This site on a Chryseobacterium peptidase poses a mixed chemical problem. Hydrophobic side chains lie among acidic ones, beside a loop with exposed backbone, so a binder has to cover greasy surface without stranding polar groups. The binder is a helical miniprotein of 91 residues. All structures and binding outcomes here come from computation, not measurement.

Target sequence, possibly a single domain: MTKINITAKIEKNGESFLFYINIFNISEETLKFNLSNNTGGLARETIHLYDKNKNRLNKGVSYMTPINNVTSLTSIETGESTQVILKANLEEIENDLFLEFKGANFNVKKDKTYYFQIEYLDTKSDMIPFNID

Starting binder: DEEVDDAFRKIFILLLFRVQNGEVELTLEGIEEFLKKKGKKYGLISEETGQTFEEFLQSRKEYFKRQFPEYFSDASDEDSLLKALIELFSQ

Structure prediction before any mutation:
Amino acid sequence: MTKINITAKIEKNGESFLFYINIFNISEETLKFNLSNNTGGLARETIHLYDKNKNRLNKGVSYMTPINNVTSLTSIETGESTQVILKANLEEIENDLFLEFKGANFNVKKDKTYYFQIEYLDTKSDMIPFNID
Amino acid sequence: DEEVDDAFRKIFILLLFRVQNGEVELTLEGIEEFLKKKGKKYGLISEETGQTFEEFLQSRKEYFKRQFPEYFSDASDEDSLLKALIELFSQ
């Protein structure tokens, strides 16, 4: 049962990437979500990355605190939306390049195209292409 | 120390990546060999300072317990810490 619609937009600034995620409540009830990435849990649970052939990349785990406490929720009224921004930076470690979110990371290559997708509550965004330069 | 934490973060990222791509076996021996090699490379194990692999691993124990308590709450010695890493990376 589809309760939300998810879209994403990507902004690059050098080695930094901003992933603007819009979540629309398309149901007839107010929905409440934990949309914080302060501990890295949102990125770990929701981000998928794909290569140019749309093969899913393995997701690495970064340092995180335990995600057992939910102290606040975001409420989204019927027909309204909210925005979440996830940031990633490129980091080279030895001879490998990683796209690093708080909570998750992916091995990537320079001069390659990848697709970004968010999956939340069994709902997937479109795959959004972006380039690692 | 922040530099030690940063070095270990890099080793940790590489370890998981190498396990996922089959370059490092997810066994006590495989994990230990990798951590010894990288610990030396990043200066966390050193004959000059006398810091051993066991000392390096023990210095990270409280960090592991804070970051991954469900895997490390009962881990205390070298073998149990390595086994907890194996369990964590088996997810």

The binder's first helix runs across the target's I93 and F98, the neighbouring acids, and the loop from N58 to T65. Its second helix meets target E94, and its third meets target Y63. Mutations always refer to the binder, and each mutant is built on and compared with the baseline, the best design up to that point.

## L14F+L16I

In terms of predicted binding, L14F+L16I is a large step backward from the baseline. In the first helix, L14 sits against target I93, E94 and F98, and L16 against target G60 and V61. The mutant cannot be placed reliably, so its contacts are unknown. The bulkier ring may crowd its niche, but the two effects cannot be separated.

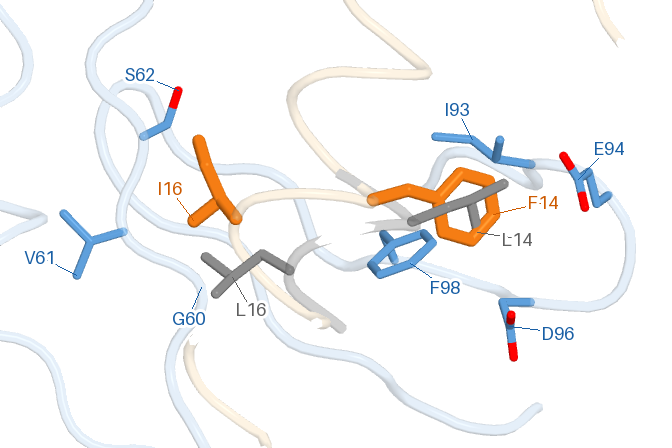
L14F+L16I near target G60, V61, I93 and F98, with old side chains gray, new ones orange and target residues blue. These views use one predicted model apiece and draw its polar contacts as dashes; the text counts only contacts that most of the models share.

## I13V+L16Y

Predicted binding with I13V+L16Y holds. The smaller V13 keeps isoleucine's contacts with target I93, F98 and N105. Y16 leaves target V61 but lies along K59 and G60, hydrogen bonding to the K59 backbone. The exchanges may roughly cancel.

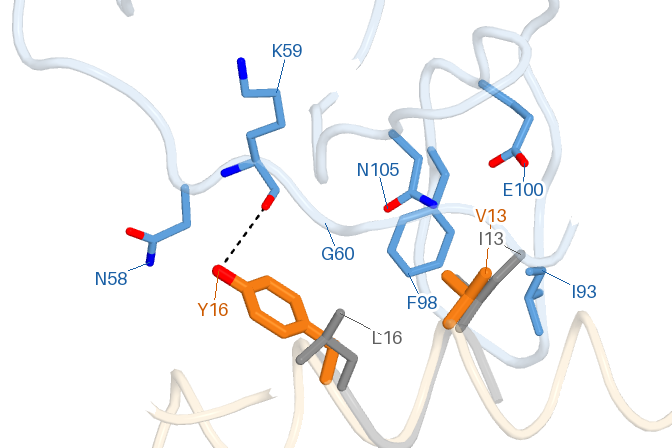
I13V+L16Y with target K59, G60, I93, F98 and N105.

## K10F+L14F

Judged against the baseline, the K10F+L14F mutant's modelled hold on the target is much looser. K10 and L14 both touch target I93, and with rings at both positions no dependable pose emerges. L14F is common to both unplaceable mutants, which casts suspicion on it without isolating it.

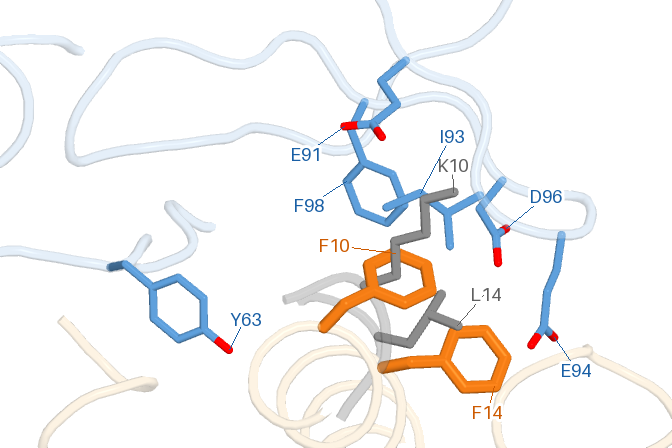
K10F+L14F laid onto the earlier design's pose, near target E91, I93 and F98.

## I13Y

For computed binding, I13Y is a step backward. Y13 still touches target I93 and hydrogen bonds to S62 and E100, but gives up isoleucine's contacts with F98 and N105. The new polar bonds apparently do not repay the loss of a compact hydrophobic fit.

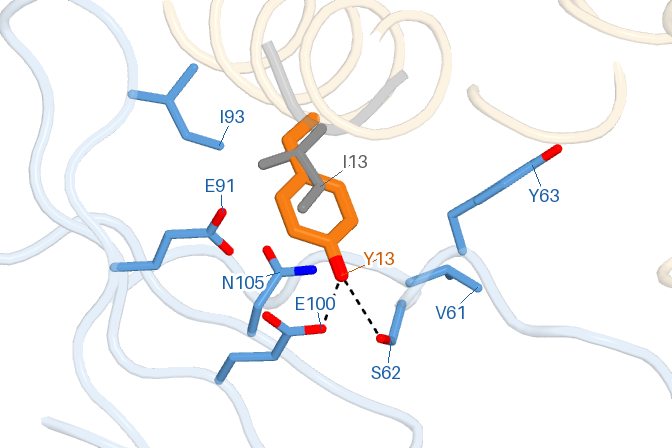
I13Y with target S62, Y63, I93, E100 and N105.

## L14Y+F17Y

Expected binding with L14Y+F17Y worsens sharply. Both tyrosines keep the old contacts, with binder F17's partners being target D96, F98 and N107. Y14 adds a hydrogen bond to D96 and Y17 one to N107. Binder K10 gains a salt bridge to target E91, but binder R18 loses its bridge to D96. That loss, or crowding at position 14, may outweigh the gains.

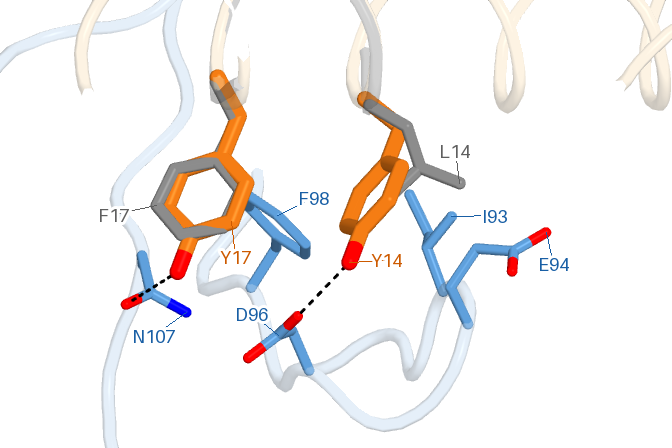
L14Y+F17Y with target I93, E94, D96, F98 and N107.

## K10D+R18Y

The K10D+R18Y mutant's predicted grip is far looser than the baseline's, and its position on the target is uncertain. Aspartate replaces the lysine beside target I93, close to acidic E91, while tyrosine cannot form R18's salt bridge with target D96. Making the helix less positive plausibly hurts against this acidic surface, though neither mutation is tested alone.

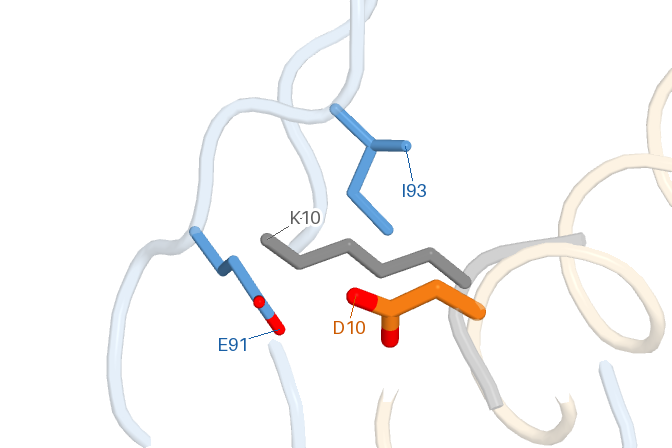
K10D laid onto the earlier design's pose, beside target E91 and I93.

## L16A+Q20L

In modelled binding, L16A+Q20L is neither a gain nor a loss. A16 only grazes target V61. L20 skims the loop, losing glutamine's close contact with target N58 and its hydrogen bond to the K59 backbone. Binder F17 shifts from target D96 toward G60 and N105, which may compensate.

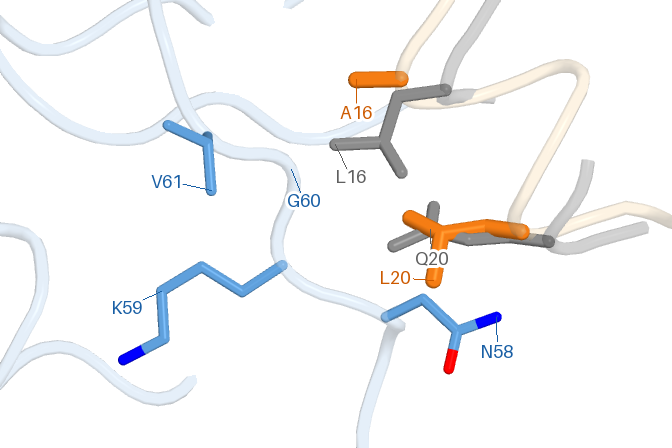
L16A+Q20L along target N58, K59, G60 and V61.

## Q67L

Computed binding with Q67L holds. Binder Q67, in the third helix, only brushes the target loop from Y63 to P66. Leucine settles against target Y63, but this added hydrophobic contact brings no clear benefit.

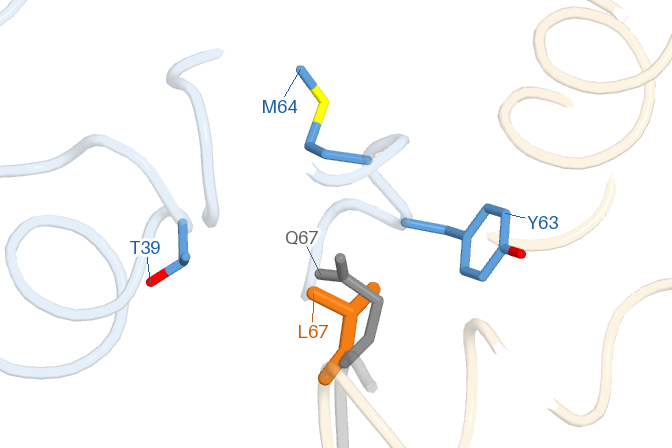
Q67L near target Y63 and M64, with the old binder laid onto the new pose.

## Q67I

Against the baseline, the Q67I mutant's expected hold is neither firmer nor looser. Isoleucine rests on target M64 and P66, closer than glutamine does. Binder R60 also gains a hydrogen bond to target Y63, and binder Y63 one to the target's M64 backbone. The contacts do not explain why these additions leave the outcome level.

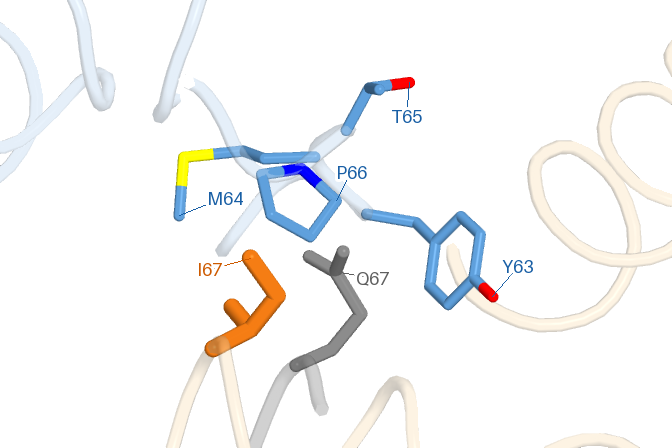
Q67I with target Y63, M64, T65 and P66.

## Q67E

Q67E is neither an advance nor a setback in predicted binding. Glutamate trades glutamine's light contacts for a closer one with target P66. Since amide, hydrophobic and acidic side chains fare alike, position 67 seems to be a tolerant edge of the interface.

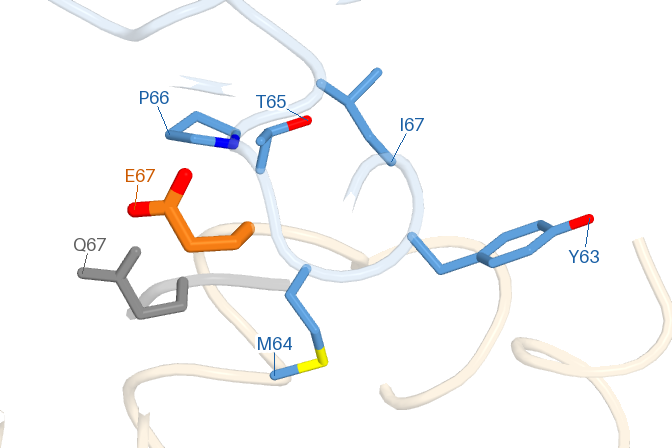
Q67E beside the target loop from Y63 to I67.

## Q20D

Modelled binding with Q20D worsens. The shorter aspartate stays against target N58 and hydrogen bonds to it, but the bond to the K59 backbone disappears. L16A+Q20L loses that bond without a net penalty, so the likelier cost is an added negative charge facing an acidic site.

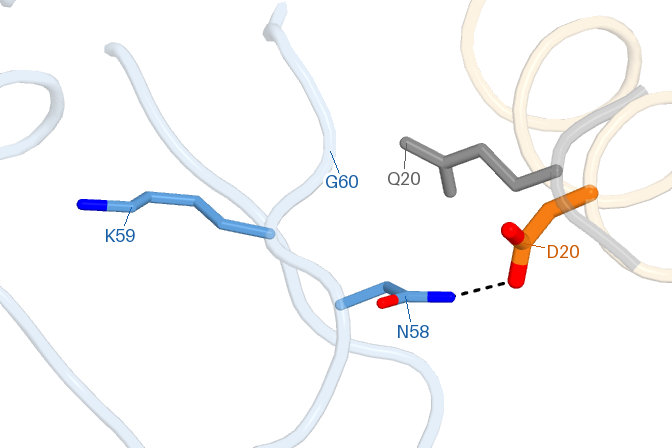
Q20D with target N58, K59 and G60.

## I13K

The I13K mutant's computed hold is looser than the baseline's. Lysine keeps the contacts with target I93, F98 and N105 and forms salt bridges to E91 and E100. However, binder R9 loses its bridge to E100, and binder Y63 parts from target Y63. The lysine seems to compete with an existing charge while placing its own in a hydrophobic patch.

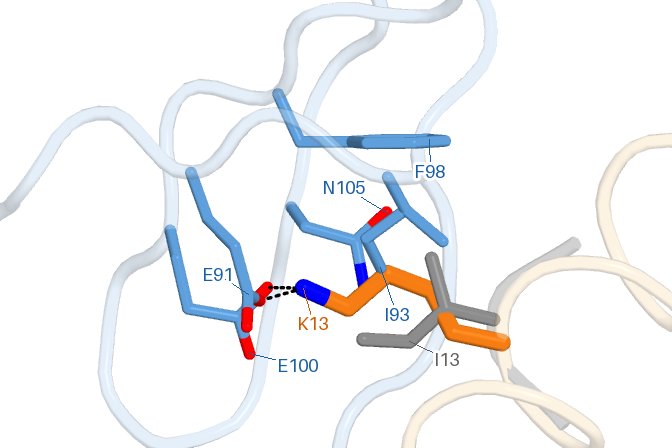
I13K with target E91, I93, F98, E100 and N105.

## K41R

For expected binding, K41R is neither a gain nor a loss. In the second helix, arginine lies against target E94 and forms a salt bridge with it, just as lysine does. Either positive side chain appears to serve.

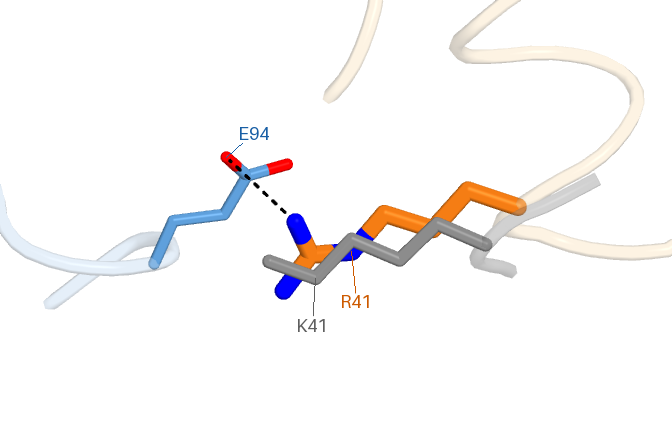
K41R beside target E94.

## Y63E+S80T

Predicted binding with Y63E+S80T improves, and this mutant becomes the baseline. Binder E63, in the third helix, keeps the tyrosine's contact with target Y63 and also reaches P66. Binder F64 now meets target Y63, and binder F12 meets target V61, so removing a ring may let its neighbours settle closer. Position 80, in the fourth helix, has no lasting target contact before or after, but S80T may still contribute.

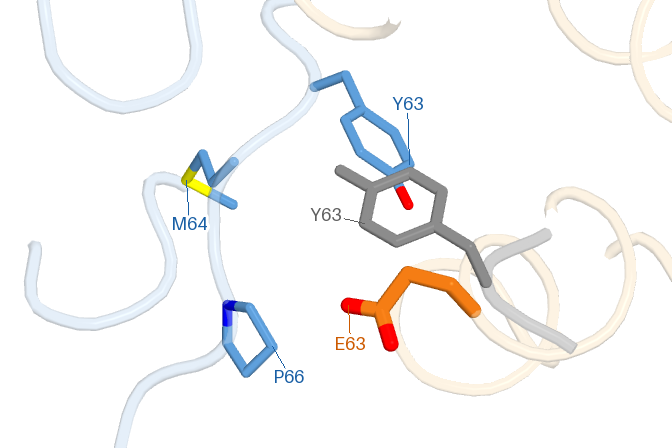
Y63E with target Y63, M64 and P66.

## R9Q+F68Y

Judged against the new baseline, the R9Q+F68Y mutant's modelled hold is looser. Q9 trades the first-helix arginine's salt bridges with target E91 and E100 for hydrogen bonds to S62 and the M64 backbone. Y68, in a binder loop, swaps phenylalanine's contact with target V61 for a bond to the S62 backbone, and binder L16 also leaves V61. Lost charge pairing and lost cover over V61 could both matter.

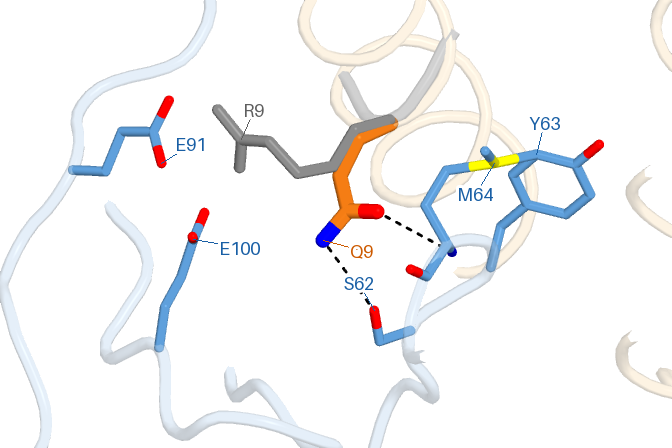
R9Q with target S62, Y63, M64, E91 and E100.

## L16N

In terms of computed binding, L16N is an improvement, and it is carried forward. Leucine merely rests against target G60 and V61, whereas asparagine hydrogen bonds to the V61 backbone. A short amide probably suits this stretch, where glycine leaves the main chain accessible. The backbone bond from the much larger Y16, made to target K59 alongside I13V, gives no such gain.

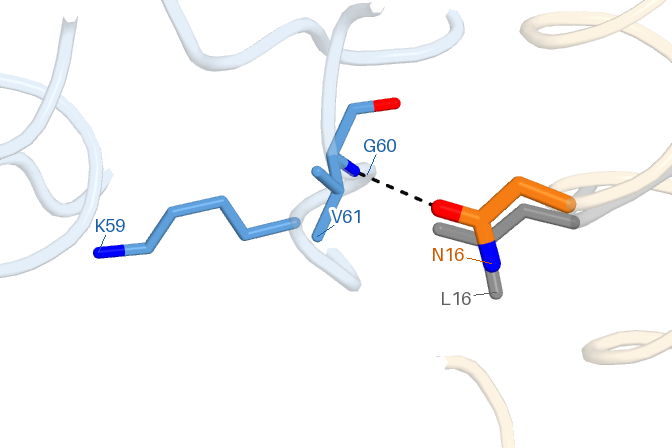
L16N with target K59, G60 and V61.

## F17A+F89L

Expected binding with F17A+F89L improves, and both mutations are kept. A17 retains only the contact with target F98, giving up D96 and N107, while binder N16 now lies against target G60. Removing the ring may let the first helix sit closer to the loop. Position 89, in the fourth helix, stays off the interface, but its share of the gain is unknown.

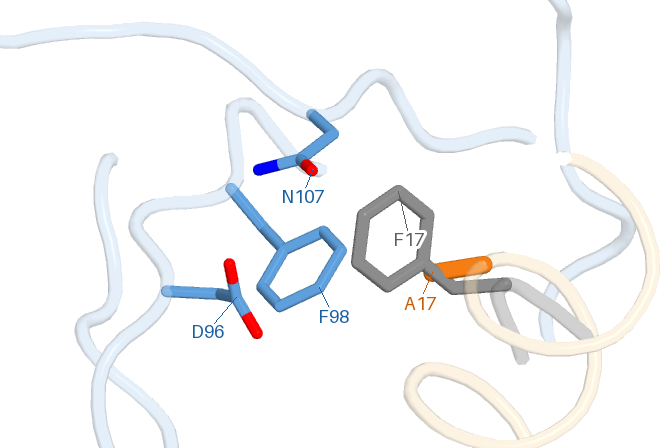
F17A with target D96, F98 and N107.

## The final design

The best design carries L16N+F17A+Y63E+S80T+F89L. Its interface is confidently modelled, and it is predicted to bind much better than the starting binder.

Final binder: DEEVDDAFRKIFILLNARVQNGEVELTLEGIEEFLKKKGKKYGLISEETGQTFEEFLQSRKEEFKRQFPEYFSDASDEDTLLKALIELLSQ

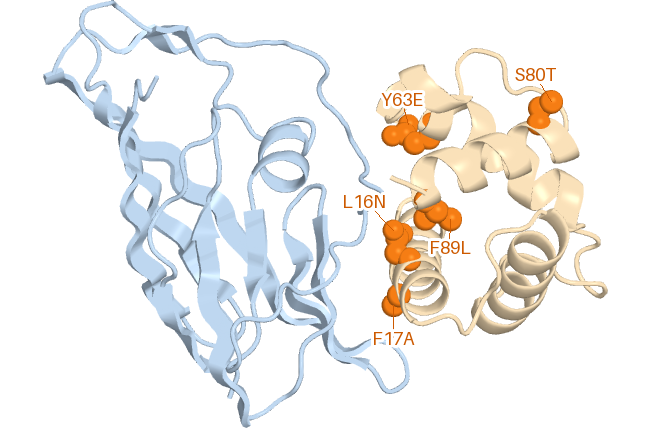
The final complex, with the target pale blue, the binder pale orange and side chains that differ from the start as orange spheres.

## What this target wants

The predictions favor a first helix with compact aliphatic side chains at binder positions 13 and 14, covering target I93 and F98. Positive residues surround this core: binder R9 pairs with target E91 and E100, K10 with E91, R18 with D96, and K38 and K41 with E94. Arginine serves equally well at 41.

Along the target loop, they favor short or slender amides that reach the backbone, with binder N16 bonding to V61 and Q20 to K59. Binder F8, F12, F64 and F68 supply aromatic cover for target V61 and Y63. Alanine at binder position 17 and glutamate at 63 are favored, though each arrives with a second mutation, and position 67 is permissive.

The predictions argue against tyrosine or lysine at binder position 13 and aspartate at 20. On the evidence of paired mutations only, they also discourage rings at 14 and removing the positive charges at 9, 10 and 18. An extra hydrogen bond or salt bridge is a poor trade when it displaces a good existing contact.